# Designing a minibinder for a DUF1508 domain-containing protein

A binder at this site had to reconcile different kinds of chemistry in a small space. The target, a DUF1508 domain-containing protein from Microbacteriaceae, presented a strand with backbone groups available for hydrogen bonding, beside aliphatic and aromatic side chains mixed with glutamates and glutamines. Covering the nonpolar surface risked taking water away from the polar groups next to it.

Target sequence: MSHSQHFYLIENGHGRWIIRHQITDVMAGSVLRTAGGFRLKNENARTVGNFPTIEAALEGLYSTV

Starting minibinder, 93 residues: MKKYYYEAYANAPDDGGAGLNLSNYGAEGEPELLLRRPISSDIEVHLFRLSPSLFMIAVFDEKERRVSRRLWFDEEIAKADFEKRVAEVEAAQ

Structure prediction before any mutation:
Amino acid sequence: MSHSQHFYLIENGHGRWIIRHQITDVMAGSVLRTAGGFRLKNENARTVGNFPTIEAALEGLYSTV
Amino acid sequence: MKKYYYEAYANAPDDGGAGLNLSNYGAEGEPELLLRRPISSDIEVHLFRLSPSLFMIAVFDEKERRVSRRLWFDEEIAKADFEKRVAEVEAAQ
Repeated sequence: MSHSQHFYLIENGHGRWIIRHQITDVMAGSVLRTAGGFRLKNENARTVGNFPTIEAALEGLYSTV
Repeated sequence: MKKYYYEAYANAPDDGGAGLNLSNYGAEGEPELLLRRPISSDIEVHLFRLSPSLFMIAVFDEKERRVSRRLWFDEEIAKADFEKRVAEVEAAQ
């Protein structure tokens, strides 16, 4: 599957990532490793949810407007 | 295999080693090295596959004692970004 609007993650501390848009490099959210998985926050620093994998967290971000 | 590849993924400090579990990606605990580019005696750029759909670009900088890591979700995009990162690092030398 190809994707032109997907994101990449940059490590920003131990167990912490910043999500950026792959084309614009604009920050789109963040991911934090927790004991139970990965906590996703969107670009407004609002928690979207907790996810079992980084991939699932990114799918959670696609689900937000 | 340098430990910092695992510390960025494998540990949350608050859990005494309950960091990123590579089994969550379908991997057995060691990333697959796809590409490696030595730039200088202090700097290397690596591309790893962590799972079928998760890829990591790591830039080692021994002089600054730093590692930067970036994750991608498509192999071809990750390979393209790998070459871009190599070019950026080379230009900065």

All structures and binding outcomes described here came from computation, and none was measured.

In the starting model, the binder's fourth strand paired with the target strand carrying Leu9 and Glu11, and the following loop reached a target helix. Each candidate was made from the best design so far, called the parent, and compared with it.

## 1. Positions 69 and 71

The first candidate had aspartate in place of Arg69 and phenylalanine in place of Leu71, both on the binder's fourth strand. Arg69 had packed against target Glu11, forming backbone hydrogen bonding and a salt bridge with it. Leu71 had paired with the backbone of target Leu9 and packed on Leu9 and Trp17.

The combination was computed to be unfavorable, and the parent stayed. No reliable pose emerged. Aspartate may have repelled Glu11, or phenylalanine may have crowded the strand pairing, but the effects could not be separated.

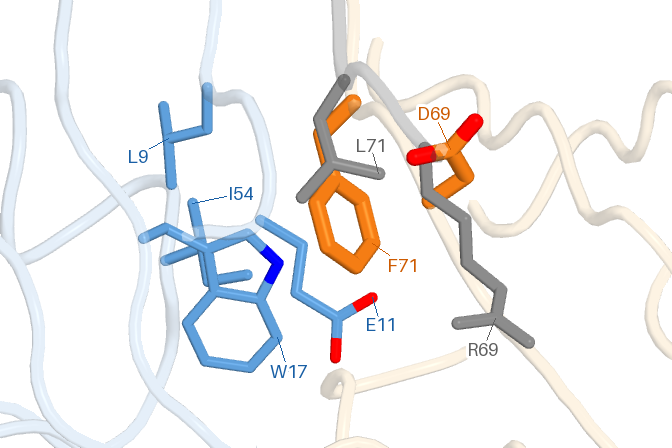
Binder changes Arg69 to aspartate and Leu71 to phenylalanine near target Leu9, Glu11, Trp17 and Ile54, with old side chains gray, new ones orange and target residues blue. Throughout, dashed lines are the polar contacts of just the one model drawn; the text counts only contacts that most of the models share.

## 2. Position 73

Tyrosine went in place of Phe73, in the loop after the binder's fourth strand. The phenylalanine had packed against target Leu9 and the helix residues Ile54, Glu55 and Leu58.

This candidate was a far poorer predicted binder and was dropped. Its placement on the target was uncertain. Tyrosine adds only a hydroxyl, which suggested that this largely nonpolar patch lacked either room or a hydrogen-bonding partner for it.

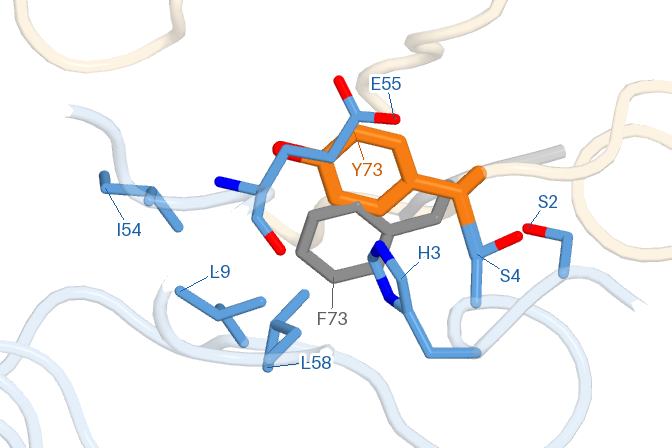
Binder Phe73 changed to tyrosine, with target residues including Leu9, Ile54, Glu55 and Leu58.

## 3. Positions 69 and 77

Leucine in place of Arg69 came with threonine in place of Ile77. The arginine had held the salt bridge to target Glu11, while the isoleucine, in the binder's first helix, had only grazed target Gln22.

The candidate scored below the parent and was not kept. Again the model gave no dependable pose. Losing the positive charge beside Glu11 was a plausible cause, although the threonine could have contributed.

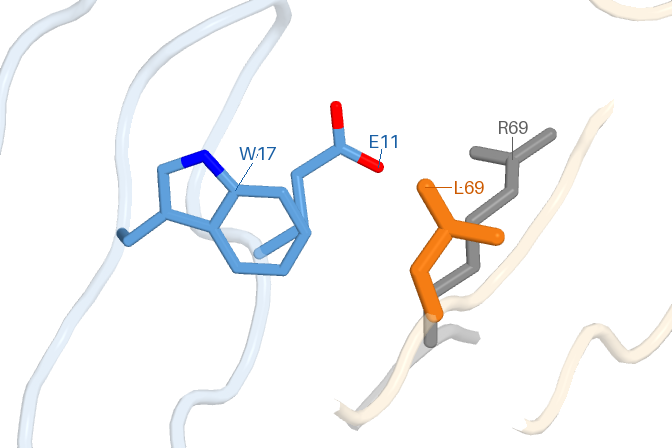
Binder Arg69 changed to leucine, with target Glu11 and Trp17.

## 4. Position 72

This candidate carried histidine in place of Trp72, on the binder's fourth strand. The tryptophan had packed on target Tyr8 and Gln22.

It was predicted to bind far more tightly and became the parent. His72 still packed on Tyr8 and now made a hydrogen bond to Gln22. The smaller ring probably suited both neighbors, offering a flat face to the tyrosine and a well-placed nitrogen to the glutamine.

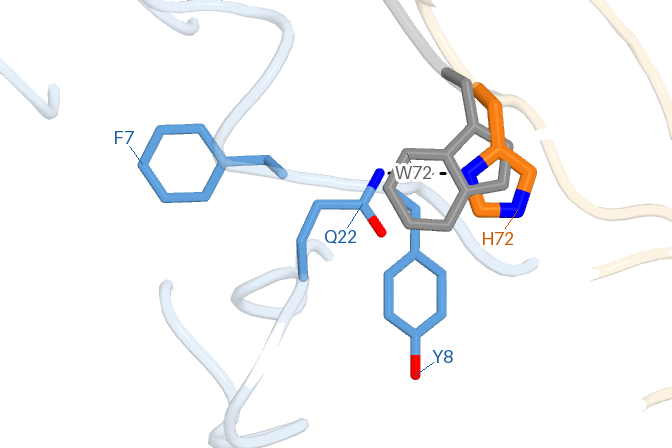
Binder Trp72 changed to histidine, with target Phe7, Tyr8 and Gln22.

## 5. Position 72

Next came tyrosine in place of His72, the binder residue that lay against target Tyr8 and hydrogen-bonded to Gln22.

The change was computed to be unfavorable, so histidine stayed. Tyr72 packed on Tyr8 but lost the bond to Gln22, and binder Asp74 stopped packing on target Gln5. An aromatic ring alone seemed insufficient, as neither tyrosine nor tryptophan reproduced histidine's polar contact.

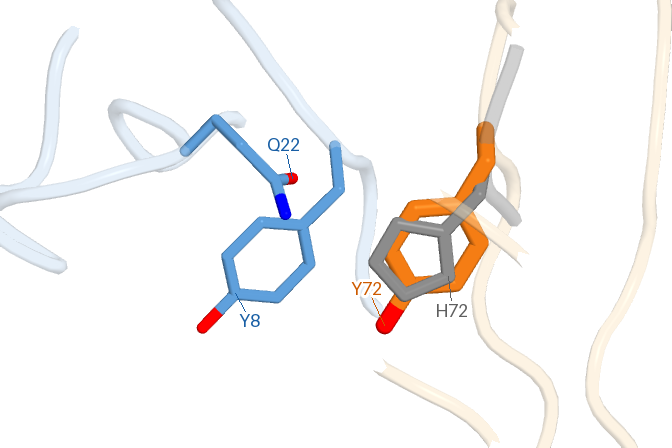
Binder His72 changed to tyrosine, with target Tyr8 and Gln22.

## 6. Position 11

Serine was put in place of Asn11, a binder loop residue with no steady target contact.

Predicted binding was essentially unchanged, and the parent was retained. Serine made no lasting contact either, so the exchange of small polar side chains probably went unfelt at the interface.

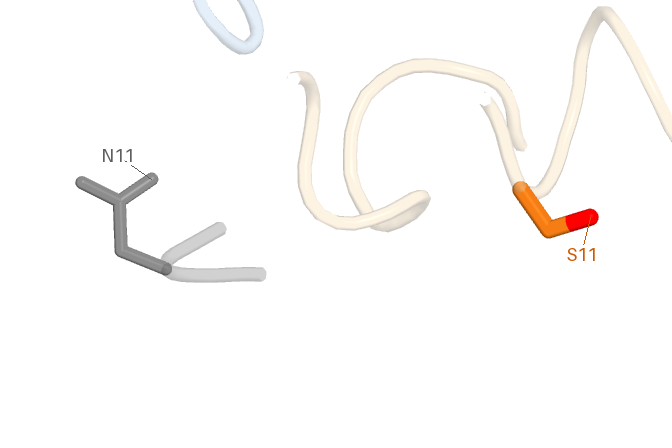
Binder Asn11 changed to serine, with the old binder laid onto the new pose and no target residue close enough to draw.

## 7. Position 70

The candidate had asparagine in place of Arg70, on the binder's fourth strand. In the parent, this arginine packed on target Ile10.

It scored far below the parent and was discarded. Asn70 only brushed Leu9 and Ile10. Arginine's long hydrocarbon stem can cover nonpolar surface, and the short, polar asparagine likely could not do the same.

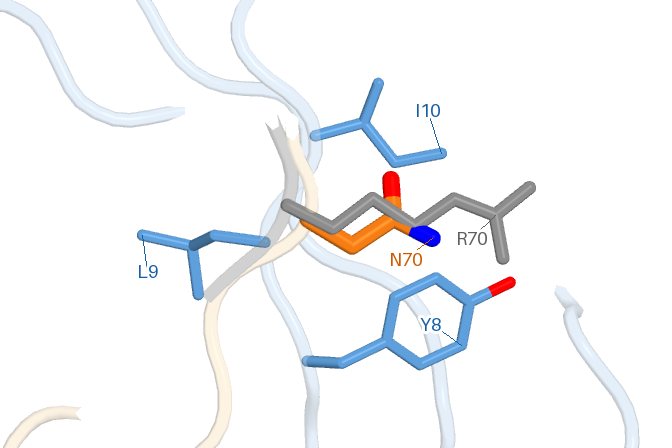
Binder Arg70 changed to asparagine, with target Tyr8, Leu9 and Ile10.

## 8. Positions 8 and 81

Glycine in place of Ala8, in a binder loop, accompanied glutamine in place of Asp81, in the first helix. Neither old residue had touched the target consistently.

The result was a better predicted binder, and both changes were carried forward. The pose shifted, with Gln81 lightly touching target Gln22 and Gly8 still lacking a steady contact. So faint a contact did not explain the gain, and neither change could be credited alone.

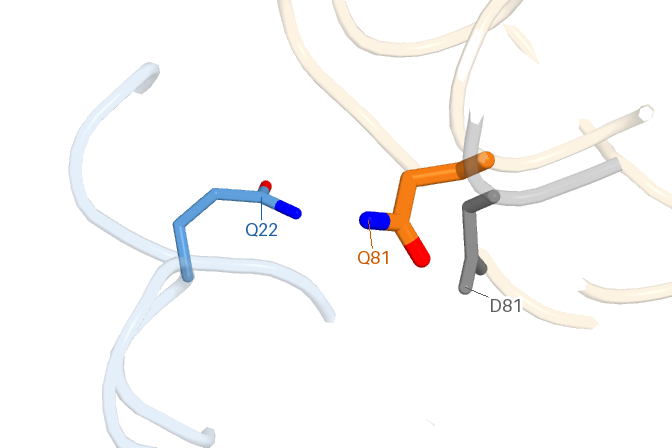
Binder Asp81 changed to glutamine, with target Gln22.

## 9. Position 15

Serine went in place of Asp15, a binder loop residue without a persistent partner on the target.

The candidate scored level with the parent, which stayed. Ser15 found no partner either, suggesting that the negative charge here mattered little.

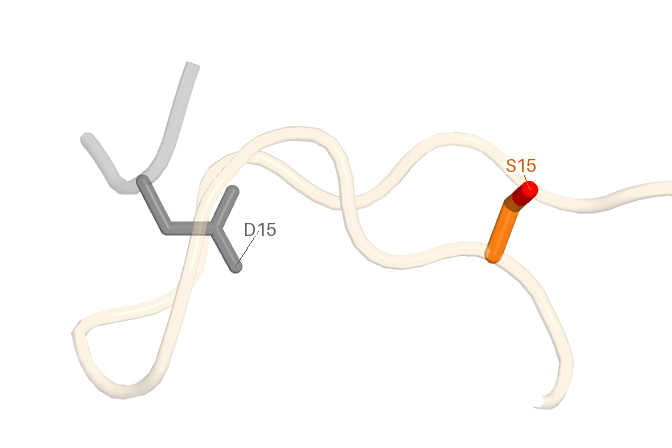
Binder Asp15 changed to serine, with the old binder overlaid on the new pose and no target residue within drawing range.

## 10. Positions 26 and 74

Two binder loops received changes: valine in place of Gly26 and asparagine in place of Asp74. The glycine had skimmed target Phe38, and the aspartate had packed on target Gln5.

Together they were computed to be neutral and were not adopted. Asn74 kept its packing and added a hydrogen bond to Gln5, while Val26 made no steady contact. Binder Arg69 gained packing on target Trp17, but binder Ser23 lost its backbone hydrogen bond to target Arg33. Gains and losses may have canceled.

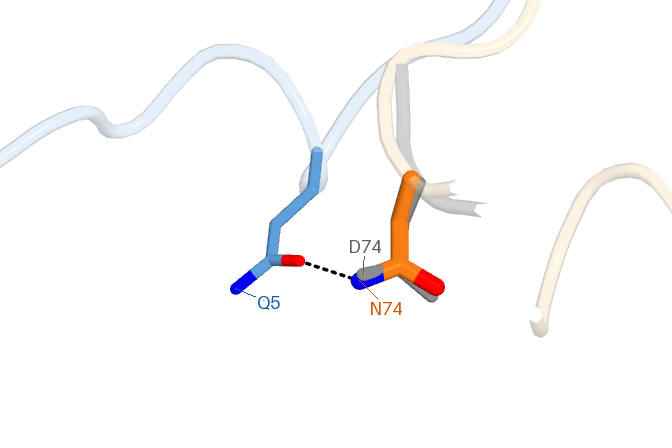
Binder Asp74 changed to asparagine, with target Gln5.

## 11. Position 69

Leucine in place of Arg69 was now tried alone. The binder's arginine had engaged target Glu11 through backbone pairing, packing and a salt bridge.

This candidate was predicted to bind far more weakly, and arginine stayed. Leu69 preserved the pairing and packing but could not form the salt bridge, and the backbone bond from binder Ser23 to target Arg33 also disappeared. The charge pair therefore seemed important, consistent with the earlier candidates that had removed it.

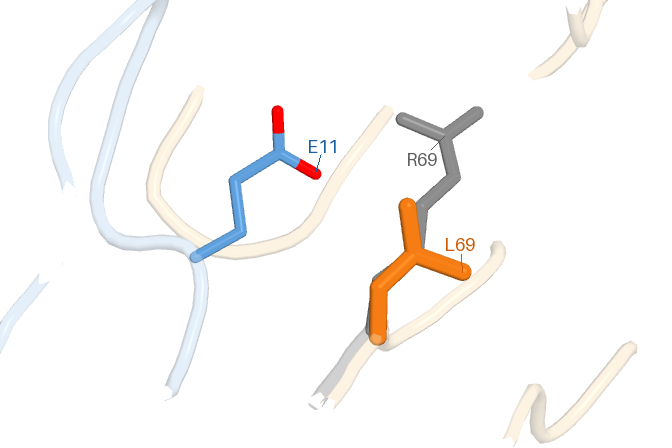
Binder Arg69 changed to leucine, with target Glu11.

## 12. Positions 70 and 81

This candidate combined tryptophan in place of Arg70 with tyrosine in place of Gln81. In this parent, the arginine packed on target Tyr8 and Ile10, and the glutamine just reached target Gln22.

Computed binding stayed about the same, and the parent stood. Trp70 covered the same target residues, while Tyr81 packed on Gln22 and hydrogen-bonded to its backbone and side chain. Position 70 appeared to need reach more than charge, although a gain from one change could have masked a loss from the other.

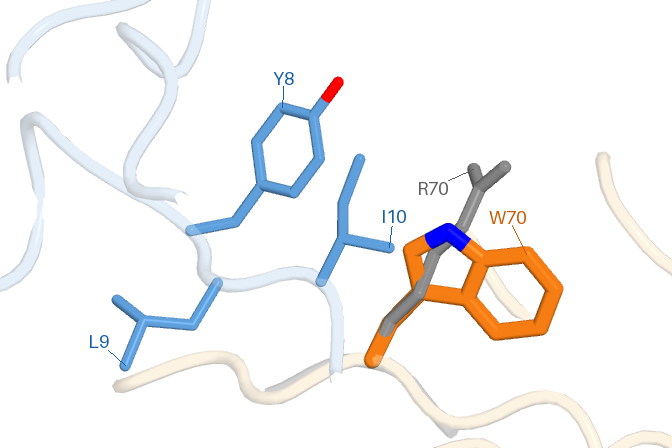
Binder Arg70 changed to tryptophan, with target Tyr8, Leu9 and Ile10.

## 13. Position 15

Asparagine was tried in place of Asp15, the binder loop residue that had no regular contact with the target.

It was neither a better nor a poorer predicted binder, and was set aside. Like serine, asparagine removed the charge without picking up a contact.

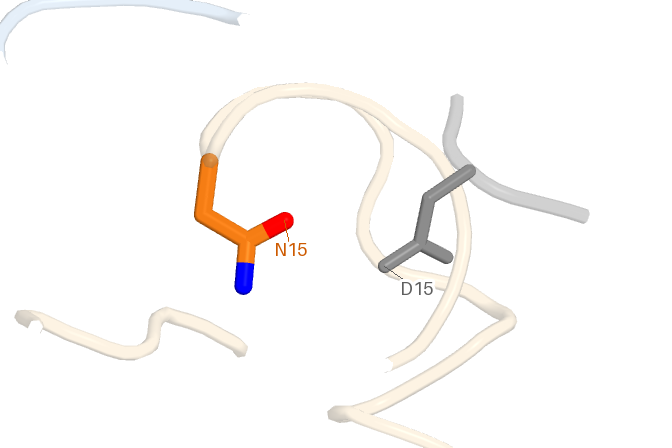
Binder Asp15 changed to asparagine, with the old binder superimposed on the new pose and no target residue near enough to show.

## 14. Position 13

Histidine went in place of Pro13, a binder loop residue that had packed on target His14.

The candidate scored about even with the parent and did not replace it. His13 had no steady contact, which implied that the proline's packing had contributed little.

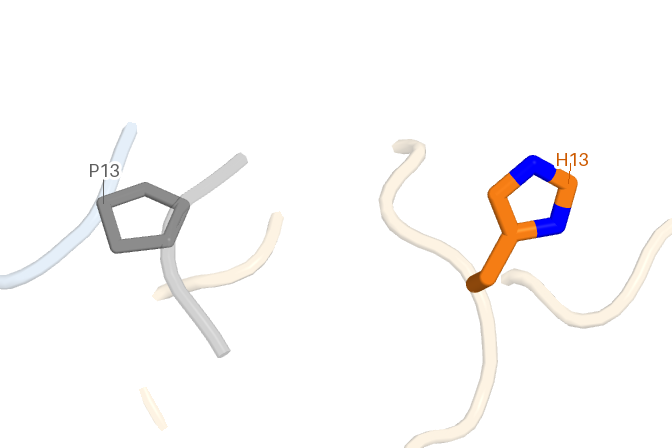
Binder Pro13 changed to histidine, with the old binder laid onto the new pose and no target residue close enough to draw.

## 15. Positions 15 and 23

Glutamate in place of Asp15 was paired with threonine in place of Ser23, both in binder loops. The aspartate had lacked steady contacts, whereas the serine had a backbone hydrogen bond to target Arg33.

The prediction hardly moved, so neither change was kept. Glu15 made no stable contact, and Thr23 lost the bond to Arg33 and only grazed target Phe38. That bond seemed dispensable, which pointed further to the salt bridge as the main loss in candidate 11.

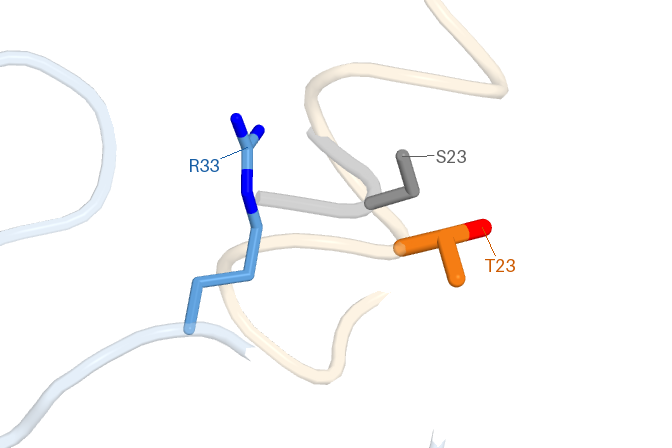
Binder Ser23 changed to threonine, with target Arg33.

## 16. Position 73

The candidate had methionine in place of Phe73. In the parent, this binder loop residue packed on target Ser4, Leu9, Ile54, Glu55 and Leu58.

The change was computed to be favorable, and this became the new parent. Met73 retained Ser4, Glu55 and Leu58 and gained Gln5, while giving up Leu9 and Ile54. The contacts alone did not explain the improvement. A flexible nonpolar chain may have fitted this space more easily than the rigid ring of phenylalanine or tyrosine.

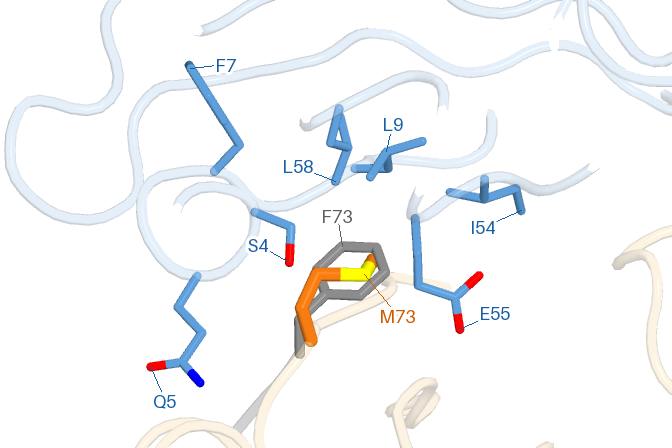
Binder Phe73 changed to methionine, with target Ser4, Gln5, Phe7, Leu9, Ile54, Glu55 and Leu58.

## 17. Positions 8 and 74

Glutamine in place of Gly8 came with lysine in place of Asp74, both in binder loops. The glycine had no steady contact, while the aspartate now both packed on and hydrogen-bonded to target Gln5.

Predicted binding was comparable, and the parent remained. Gln8 lightly touched target Glu11. Lys74 packed on Gln5 without the hydrogen bond, and binder Met73 lost its contact with Gln5. Position 74 seemed tolerant of different charges, though it was never changed alone.

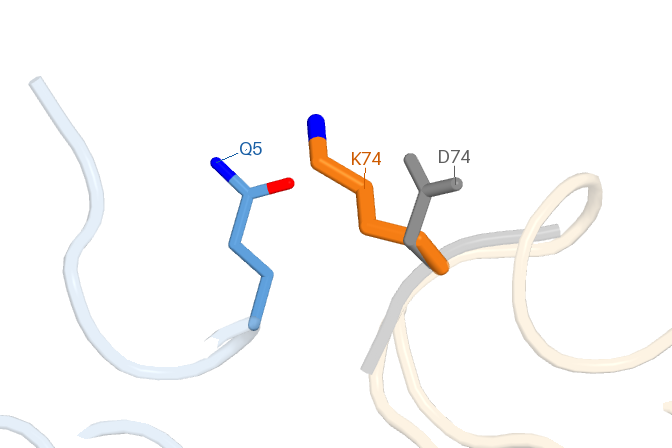
Binder Asp74 changed to lysine, with target Gln5.

## 18. Position 76

Lysine went in place of Glu76, which sat in the binder's first helix without a consistent target contact.

The charge reversal was computed to make no appreciable difference and was not retained. Lys76 did not engage the target either, presumably leaving its charge in solvent.

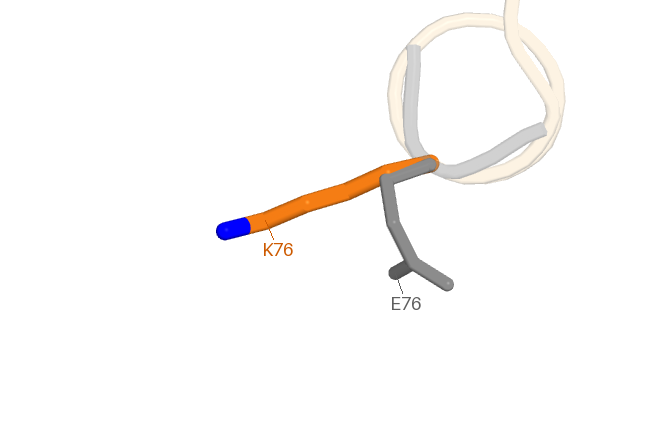
Binder Glu76 changed to lysine, with no target residue close enough to draw.

## The resulting design

The best design was candidate 16, with glycine in place of Ala8, histidine in place of Trp72, methionine in place of Phe73 and glutamine in place of Asp81. It was a far better predicted binder than the start, and its interface was modelled with confidence.

Final sequence: MKKYYYEGYANAPDDGGAGLNLSNYGAEGEPELLLRRPISSDIEVHLFRLSPSLFMIAVFDEKERRVSRRLHMDEEIAKAQFEKRVAEVEAAQ

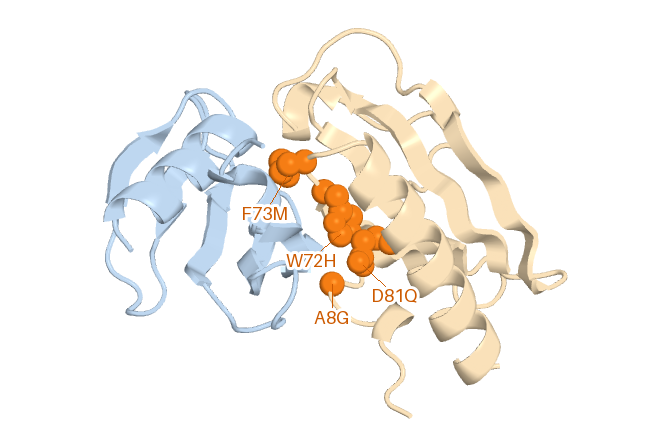
The whole final complex, with the target pale blue, the binder pale orange and the side chains that differ from the start as orange spheres.

## What this target wants from a binder

The predictions favored an interface carried by binder positions 69 to 73, built on backbone pairing with target Leu9 and Glu11. They called for a positive charge at 69, supplied by arginine opposite Glu11, and a long or large side chain at 70 to cover Ile10. Leucine at 71 packed on Leu9 and Trp17, though no replacement was tested alone. Histidine was preferred at 72, where it met Tyr8 and hydrogen-bonded to Gln22, and flexible, nonpolar methionine at 73, against Glu55 and Leu58.

Binder positions 11, 13, 15 and 76 tolerated the changes tried, and extra hydrogen bonds at the rim did not ensure a computed gain. The predictions argued against removing the positive charge at 69, a short polar residue at 70, larger aromatic rings at 72 and tyrosine at 73.